The target is a class I SAM-dependent methyltransferase from Caballeronia, possibly just one domain of it. Its site is a largely nonpolar patch of helices bordered by loops, and the binder is a nanobody.

Target sequence: MSWTAGYNNSVAYTTGFYQEQSPTYLNACLVMQRVAPPSIEKFTYCELGFGQGLTSLILAATHPQGDFYACDFNPVHVLAAASIRDEAKLSNLTLPENSFGELAQGKVELPMFDYITMHGIISWISDETRAQIVQFLKRYLKPGGVVQVSYNAMPGLAQVLPLRRSRRGYA

Starting nanobody: QVQLQESGGGLVQAGGSLRLSCAVSGITSNIDVEYWYRQAPGKQRELVAIIFRRGATLYADSAKGRFTISRDNTKNTVYLQMDNLKPEDTAVYYCNAIRGSDYYWGQGTQVTVSS

The predicted pose of the binder on its target:
């Protein structure tokens, strides 16, 4: 295996759409666990390690009320997904061209997110990239925001790990 | 409230062509995305091709250059033109539609490619 910017660029990403990354699916899971989910009326969403971008492209196309961002570790994936976004005329999907290290360090202005998802990447990335993901979550996850991590492309093996940022202040 | 019916599958020799059709009926306004996936016995399902409402398309690597997805809005029908078919293309092919958070799929059509 070879590594590019902390990612294994020789490993094929799964090319499927993953319903478990959708805001609707995530909110249903949280409600079943008696956890208040983010609103789906207007939200911000970030996918990490999007591969060919299928999930983010479909979610952006089907949820015009959402403000979607998708970051990938391979810049070739970013350019390919941007071409499809532009042809599909999706105005609600931002694909930063910066390295993930730059994003994790806050060198690019990004909003805070209601949802941050990653599917099938955590077992393929270096320890340095995992640390950058933790830094990204600390920087960009809204209070009450949701993190979803999946270790496997197969449905039913995905895990939703709701990580709620604590609220501080006036209570 | 959206129904999908596939047709056009069958047996074909390697190197041949098939055109799959997916008739879309019911309340079809605001369908955002339509796509084909396939599943061979004992294999994971595989996305084949997507068409977005505004006409953009995306193909799996295994389909690029051989398969073409298209849509006829006057007939509410999505097509998958499959050329230069190979035995590894043998699978049940499913047509799918997404409207917002609602997902619809058909019952599938069998494609068998003999060597």

Every complex here is a computed model, and every outcome is predicted rather than measured. Numbering runs sequentially along each chain, without an antibody scheme.

At the start, the nanobody's CDR1 loop meets target I58, A61 and T62. CDR2 covers target L57, A61, I84, E87 and A88, while CDR3 reaches F17, Q19, T24, T62 and H63.

Binder R54 in CDR2 rests on target A88, near the like charge of K89, and binder G100 in CDR3 grazes target T62 and H63. What do R54→K and G100→R do?

Prediction: The candidate ranks worse than the start, which remains the current lead. The pose shifts, K54 only brushes target E87, A88 and K89, and R100 finds no steady partner. Lost packing may be the cost.

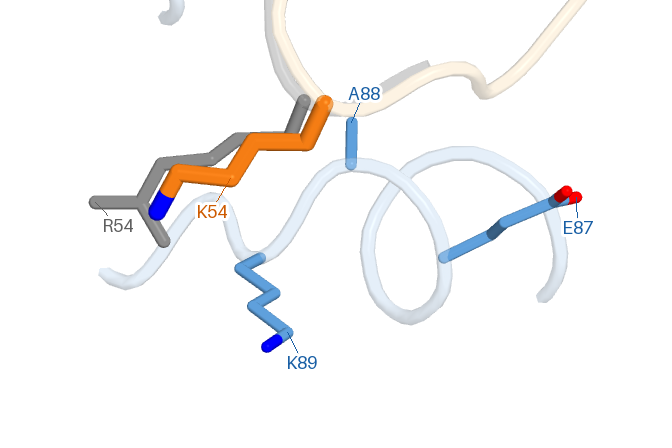
R54→K beside target E87, A88 and K89, with the old side chain gray, the new orange and the target's residues blue. Dashes in these pictures mark polar contacts in a single prediction; the text goes by what most predictions agree on, which may be fewer bonds.

Binder Y35 in CDR1 has no steady hold on the target. What if Y35→F removes its hydroxyl?

Prediction: Computed binding goes up, and this becomes the current lead. In a shifted pose, binder F35 and F52 both gain contact with target I58. A ring without a polar tip probably suits that hydrophobic neighbor better.

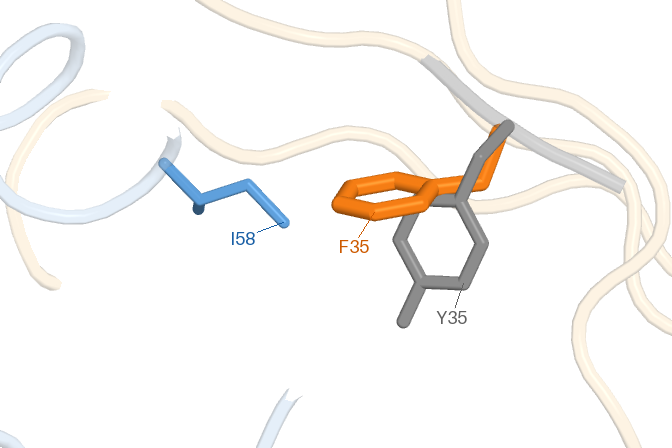
Y35→F beside target I58.

Binder R54 now lies against target K89, and Y103 in CDR3 against target F17 and Q19. How do R54→N and Y103→F fare?

Prediction: The candidate scores far below the current lead. No reliable pose emerges, so contacts cannot tell us whether the shorter side chain or the missing hydroxyl matters.

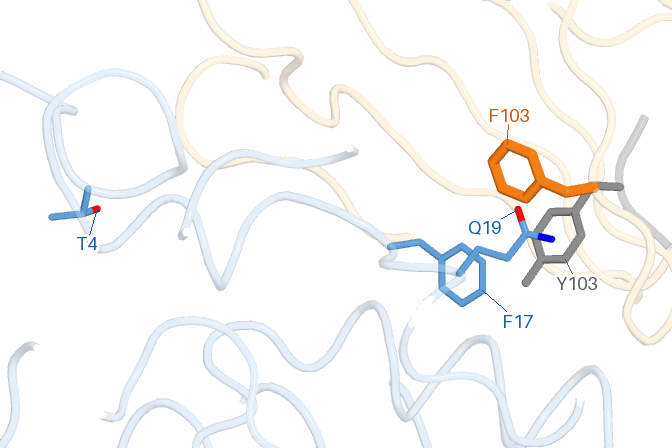
Y103→F with target T4, F17 and Q19.

Binder D32 sits on target A61 and T62, F35 on target I58, and R54 on target K89. What follows from D32→L, F35→Y and R54→N?

Prediction: Predicted affinity falls steeply, and the binder's placement is uncertain. Restoring tyrosine undoes an earlier gain, but the other replacements may contribute.

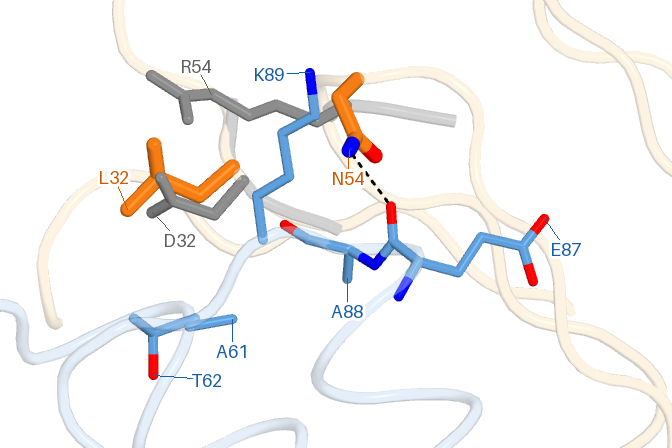
D32→L and R54→N with target A61, T62, E87, A88 and K89.

Binder R53 has no steady target partner, and G100 skims target T62 and H63. What about R53→K with G100→H?

Prediction: This pair ranks far worse. The pose moves, K53 stays unengaged, and H100 grazes target T62. These small contact changes do not explain so large a drop.

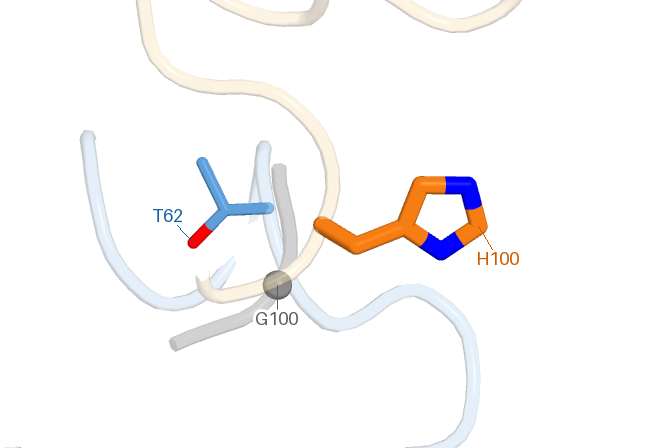
G100→H beside target T62.

Binder Y104 lightly touches target W3, as G100 does target T62 and H63. Where do G100→M and Y104→L take us?

Prediction: Computed binding goes down. With the pose shifted, M100 merely brushes target T62 and L104 has no stable contact, so methionine seemingly finds little surface to bury.

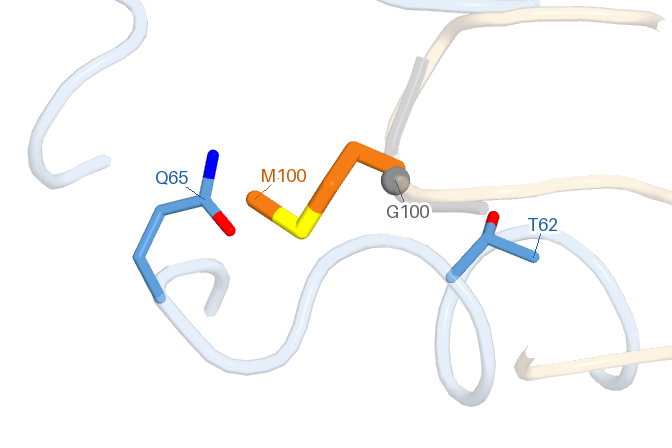
G100→M with target T62 and Q65.

Binder A56 in CDR2 nestles against target E87 and A88, and Y103 against target F17 and Q19. What comes of A56→L and Y103→F?

Prediction: The candidate is predicted to bind far worse and has no dependable pose. Both candidates carrying Y103→F have fallen sharply, but neither isolates it.

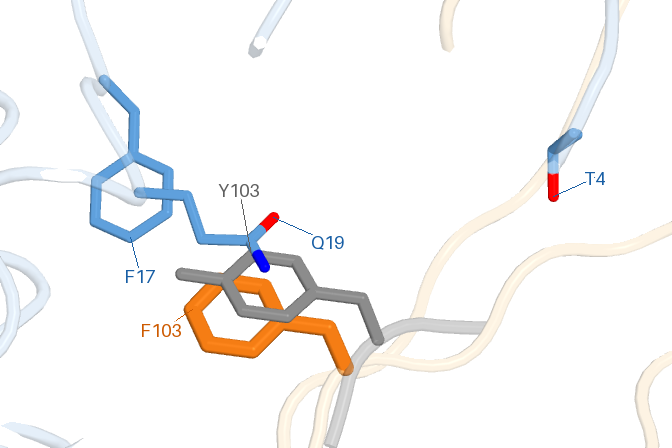
Y103→F with target T4, F17 and Q19.

Take binder A56, on target E87 and A88, and G100, just reaching target T62 and H63. What happens with A56→R and G100→Q?

Prediction: The result scores far below the current lead. Arginine could in principle pair with target E87, but no trustworthy pose supports that. Crowding at either small residue is possible.

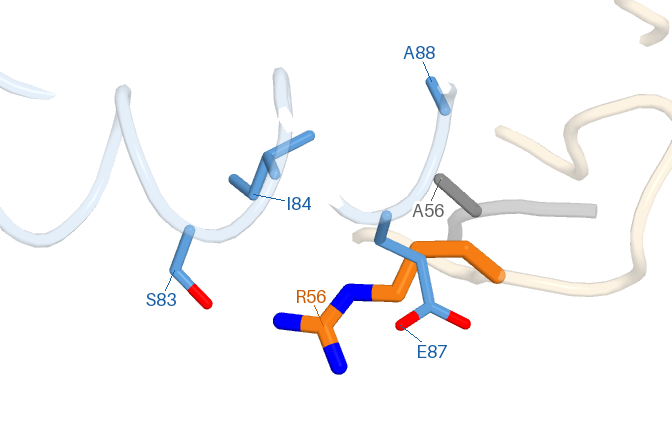
A56→R with target S83, I84, E87 and A88.

What does G100→H do alone, given the binder glycine's faint contact with target T62 and H63?

Prediction: It ranks worse. H100 makes no lasting contact, although binder W105 gains one with target V11. Since arginine, methionine and glutamine here also accompany declines, the loop may need glycine's small size or backbone freedom.

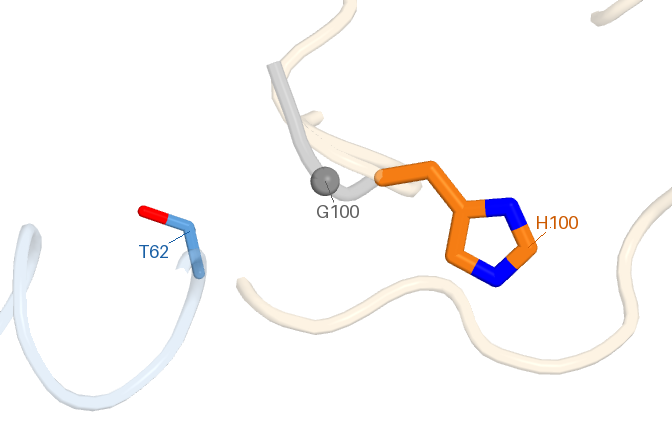
G100→H beside target T62.

Binder D32 meets target A61 and T62, while R54 meets target K89. How does a candidate with D32→L and R54→G compare?

Prediction: Computed binding goes down sharply. Two charged side chains are gone, but without a credible pose we cannot assign the loss to either.

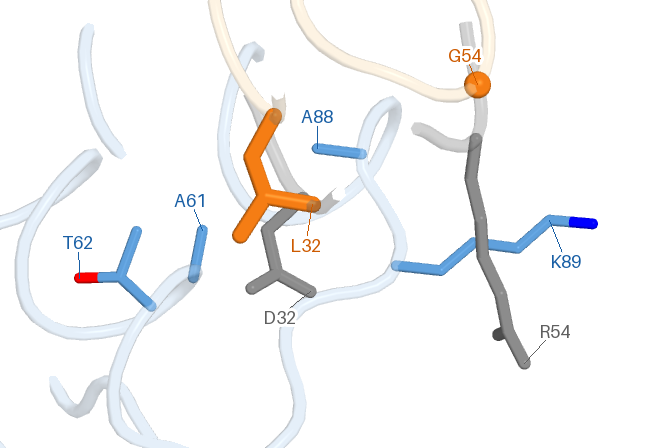
D32→L and R54→G with target A61, T62, A88 and K89.

Start from those same D32 and R54 contacts, plus binder A56 on target E87 and A88. What do D32→G, R54→K and A56→V bring?

Prediction: The candidate ranks far worse. V56 keeps alanine's partners and binder V33 gains target T62, but G32 hardly reaches target A61 and T62, and K54 only skims E87 and A88. Thinner packing may outweigh the gain.

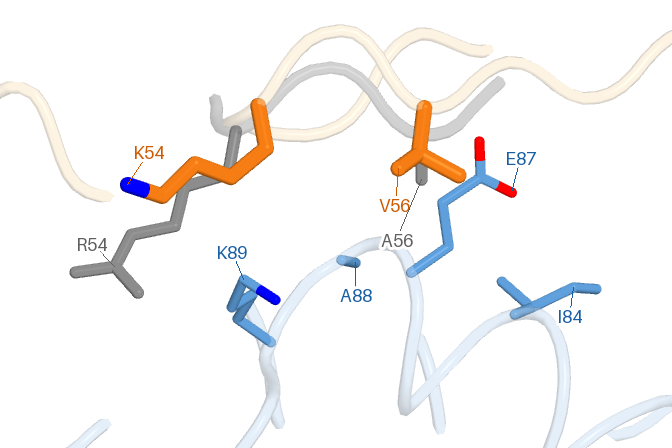
A56→V and R54→K with target I84, E87, A88 and K89.

Binder S29 and R53 lack steady target contacts, while binder L58 in CDR2 leans on target I84. What is the effect of S29→D, R53→K and L58→F?

Prediction: Predicted affinity rises, and all three replacements enter the current lead. The pose adjusts, placing F58 on target Q52 and L54, while binder V33 gains target I58 and F52 gains target I84. D29 and K53 remain unengaged, making the new ring a plausible cause, though it is not tested alone.

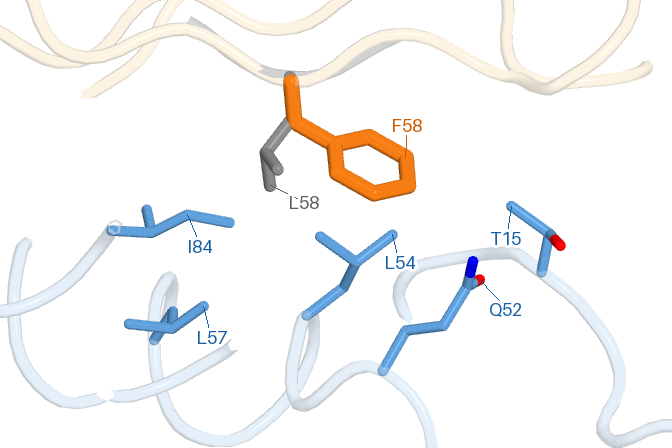
L58→F with target T15, Q52, L54, L57 and I84.

Binder F52 lies among target L57, I58, A61, I84 and A88. What if F52→N puts an amide there?

Prediction: This candidate scores far below the current lead. It adopts a different pose, with N52 against target L79 and hydrogen-bonded to its backbone. A small polar group apparently cannot stand in for the ring on that hydrophobic patch.

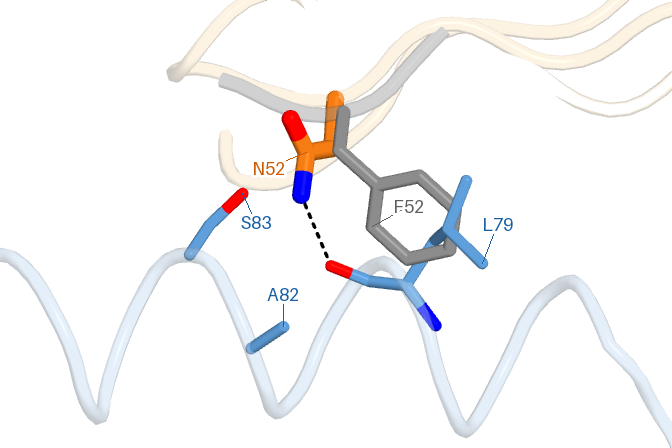
F52→N with target L79, A82 and S83, the old binder overlaid on the new pose.

Binder D32 still rests on target A61 and T62, and G100 grazes target T62 and H63. How do D32→F and G100→H fare?

Prediction: Predicted affinity falls a long way. F32 keeps aspartate's partners, and H100 brushes target T62, H63 and Q65. The contacts offer little explanation, though G100→H was already unfavorable alone.

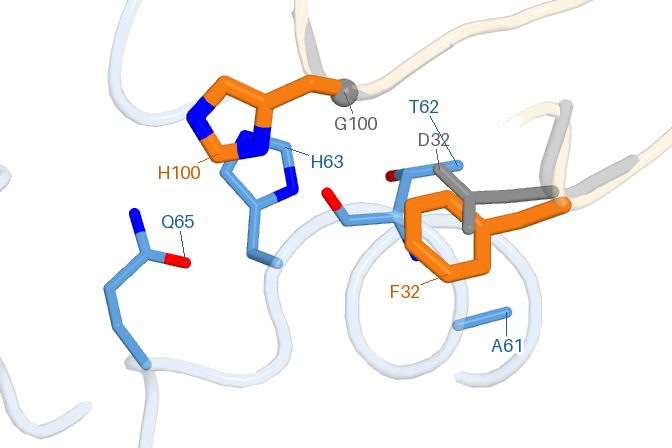
D32→F and G100→H with target A61, T62, H63 and Q65.

Binder R54 now touches target A88, and F58 touches target Q52 and L54. What follows from R54→K and F58→W?

Prediction: The candidate is predicted to bind better and becomes the current lead. K54 stays on target A88, while W58 spans target L54 and I84. The broader ring may bridge those nonpolar side chains, although its effect cannot be separated from lysine's.

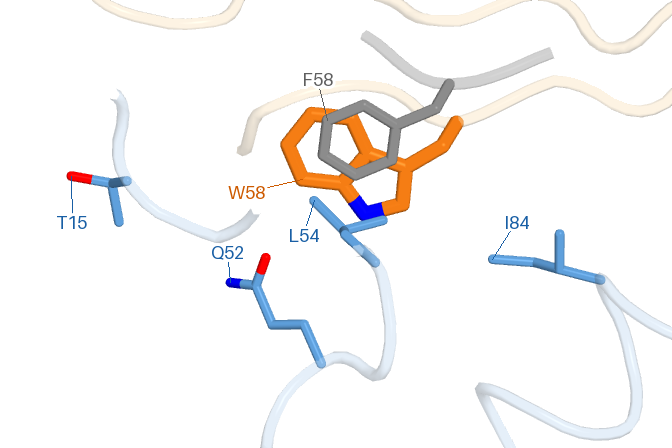
F58→W with target T15, Q52, L54 and I84.

Binder V33 in CDR1 presses on target I58. What does one more carbon, through V33→I, do?

Prediction: Computed binding goes down. I33 reaches target I58, A61 and T62, but binder I98 loses target F17. The extra bulk may disturb the fit elsewhere.

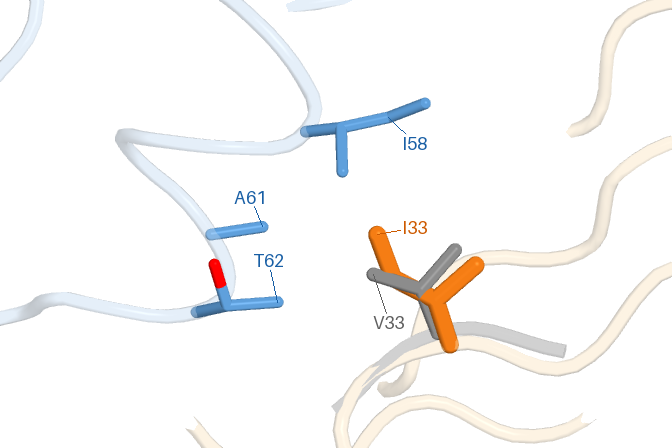
V33→I with target I58, A61 and T62.

Binder Y103 lies against target F17 and Q19. What happens with Y103→L?

Prediction: It ranks far worse than the current lead. L103 keeps target Q19 but loses F17, suggesting that contact between the rings matters. The earlier phenylalanine candidates leave open whether the hydroxyl matters too.

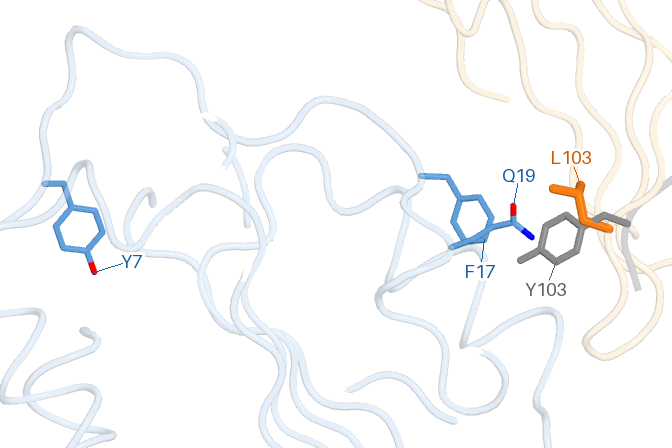
Y103→L with target Y7, F17 and Q19.

Binder F35 rests on target I58. What if F35→I trades its ring for a branched chain?

Prediction: The candidate scores above the current lead and takes its place. I35 only grazes target I58, and binder I98 loses target F17, so contacts do not explain the gain. The progression from tyrosine to phenylalanine to isoleucine suggests a preference for a smaller nonpolar residue.

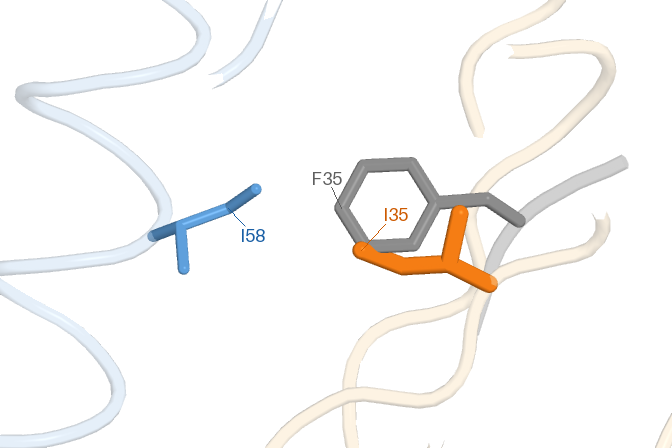
F35→I beside target I58.

This last candidate is the best overall. It carries S29→D, Y35→I, R53→K, R54→K and L58→W, ranks far better than the start, and has a confidently modeled interface.

Final nanobody: QVQLQESGGGLVQAGGSLRLSCAVSGITDNIDVEIWYRQAPGKQRELVAIIFKKGATWYADSAKGRFTISRDNTKNTVYLQMDNLKPEDTAVYYCNAIRGSDYYWGQGTQVTVSS

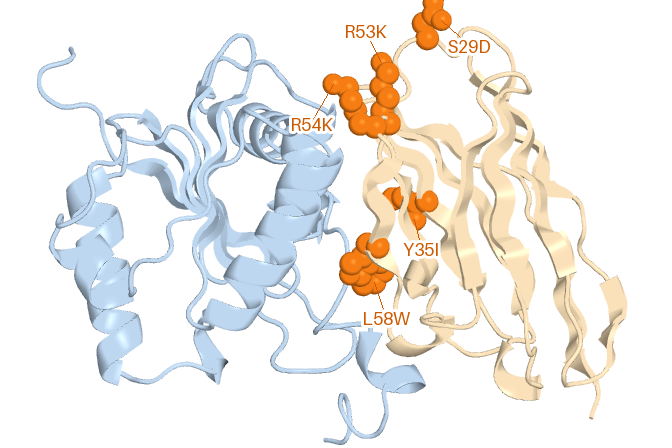
The final complex, target pale blue and binder pale orange, with side chains that differ from the start as orange spheres.

What, then, does this target want? The predictions favor aromatic side chains over its helices: binder F52 on target L57, I58, A61, I84 and A88, and binder W58 on target L54 and I84, with a hydrogen bond to Q52. In CDR3 they favor Y103 against target F17 and Q19. Binder S101 hydrogen-bonds to target T24 and H63, and binder L47, I50 and I98 meet target G16, L54 and T62 respectively, though none of these binder positions is varied.

Around that core, the predictions favor valine at binder position 33, isoleucine at 35 and glycine at 100. Keeping D32, a small A56 and a long basic residue at 54 also looks preferable, on the weaker evidence of combined replacements. They argue against a small polar residue at 52, removing the ring at 103, and adding bulk at 33 or 100.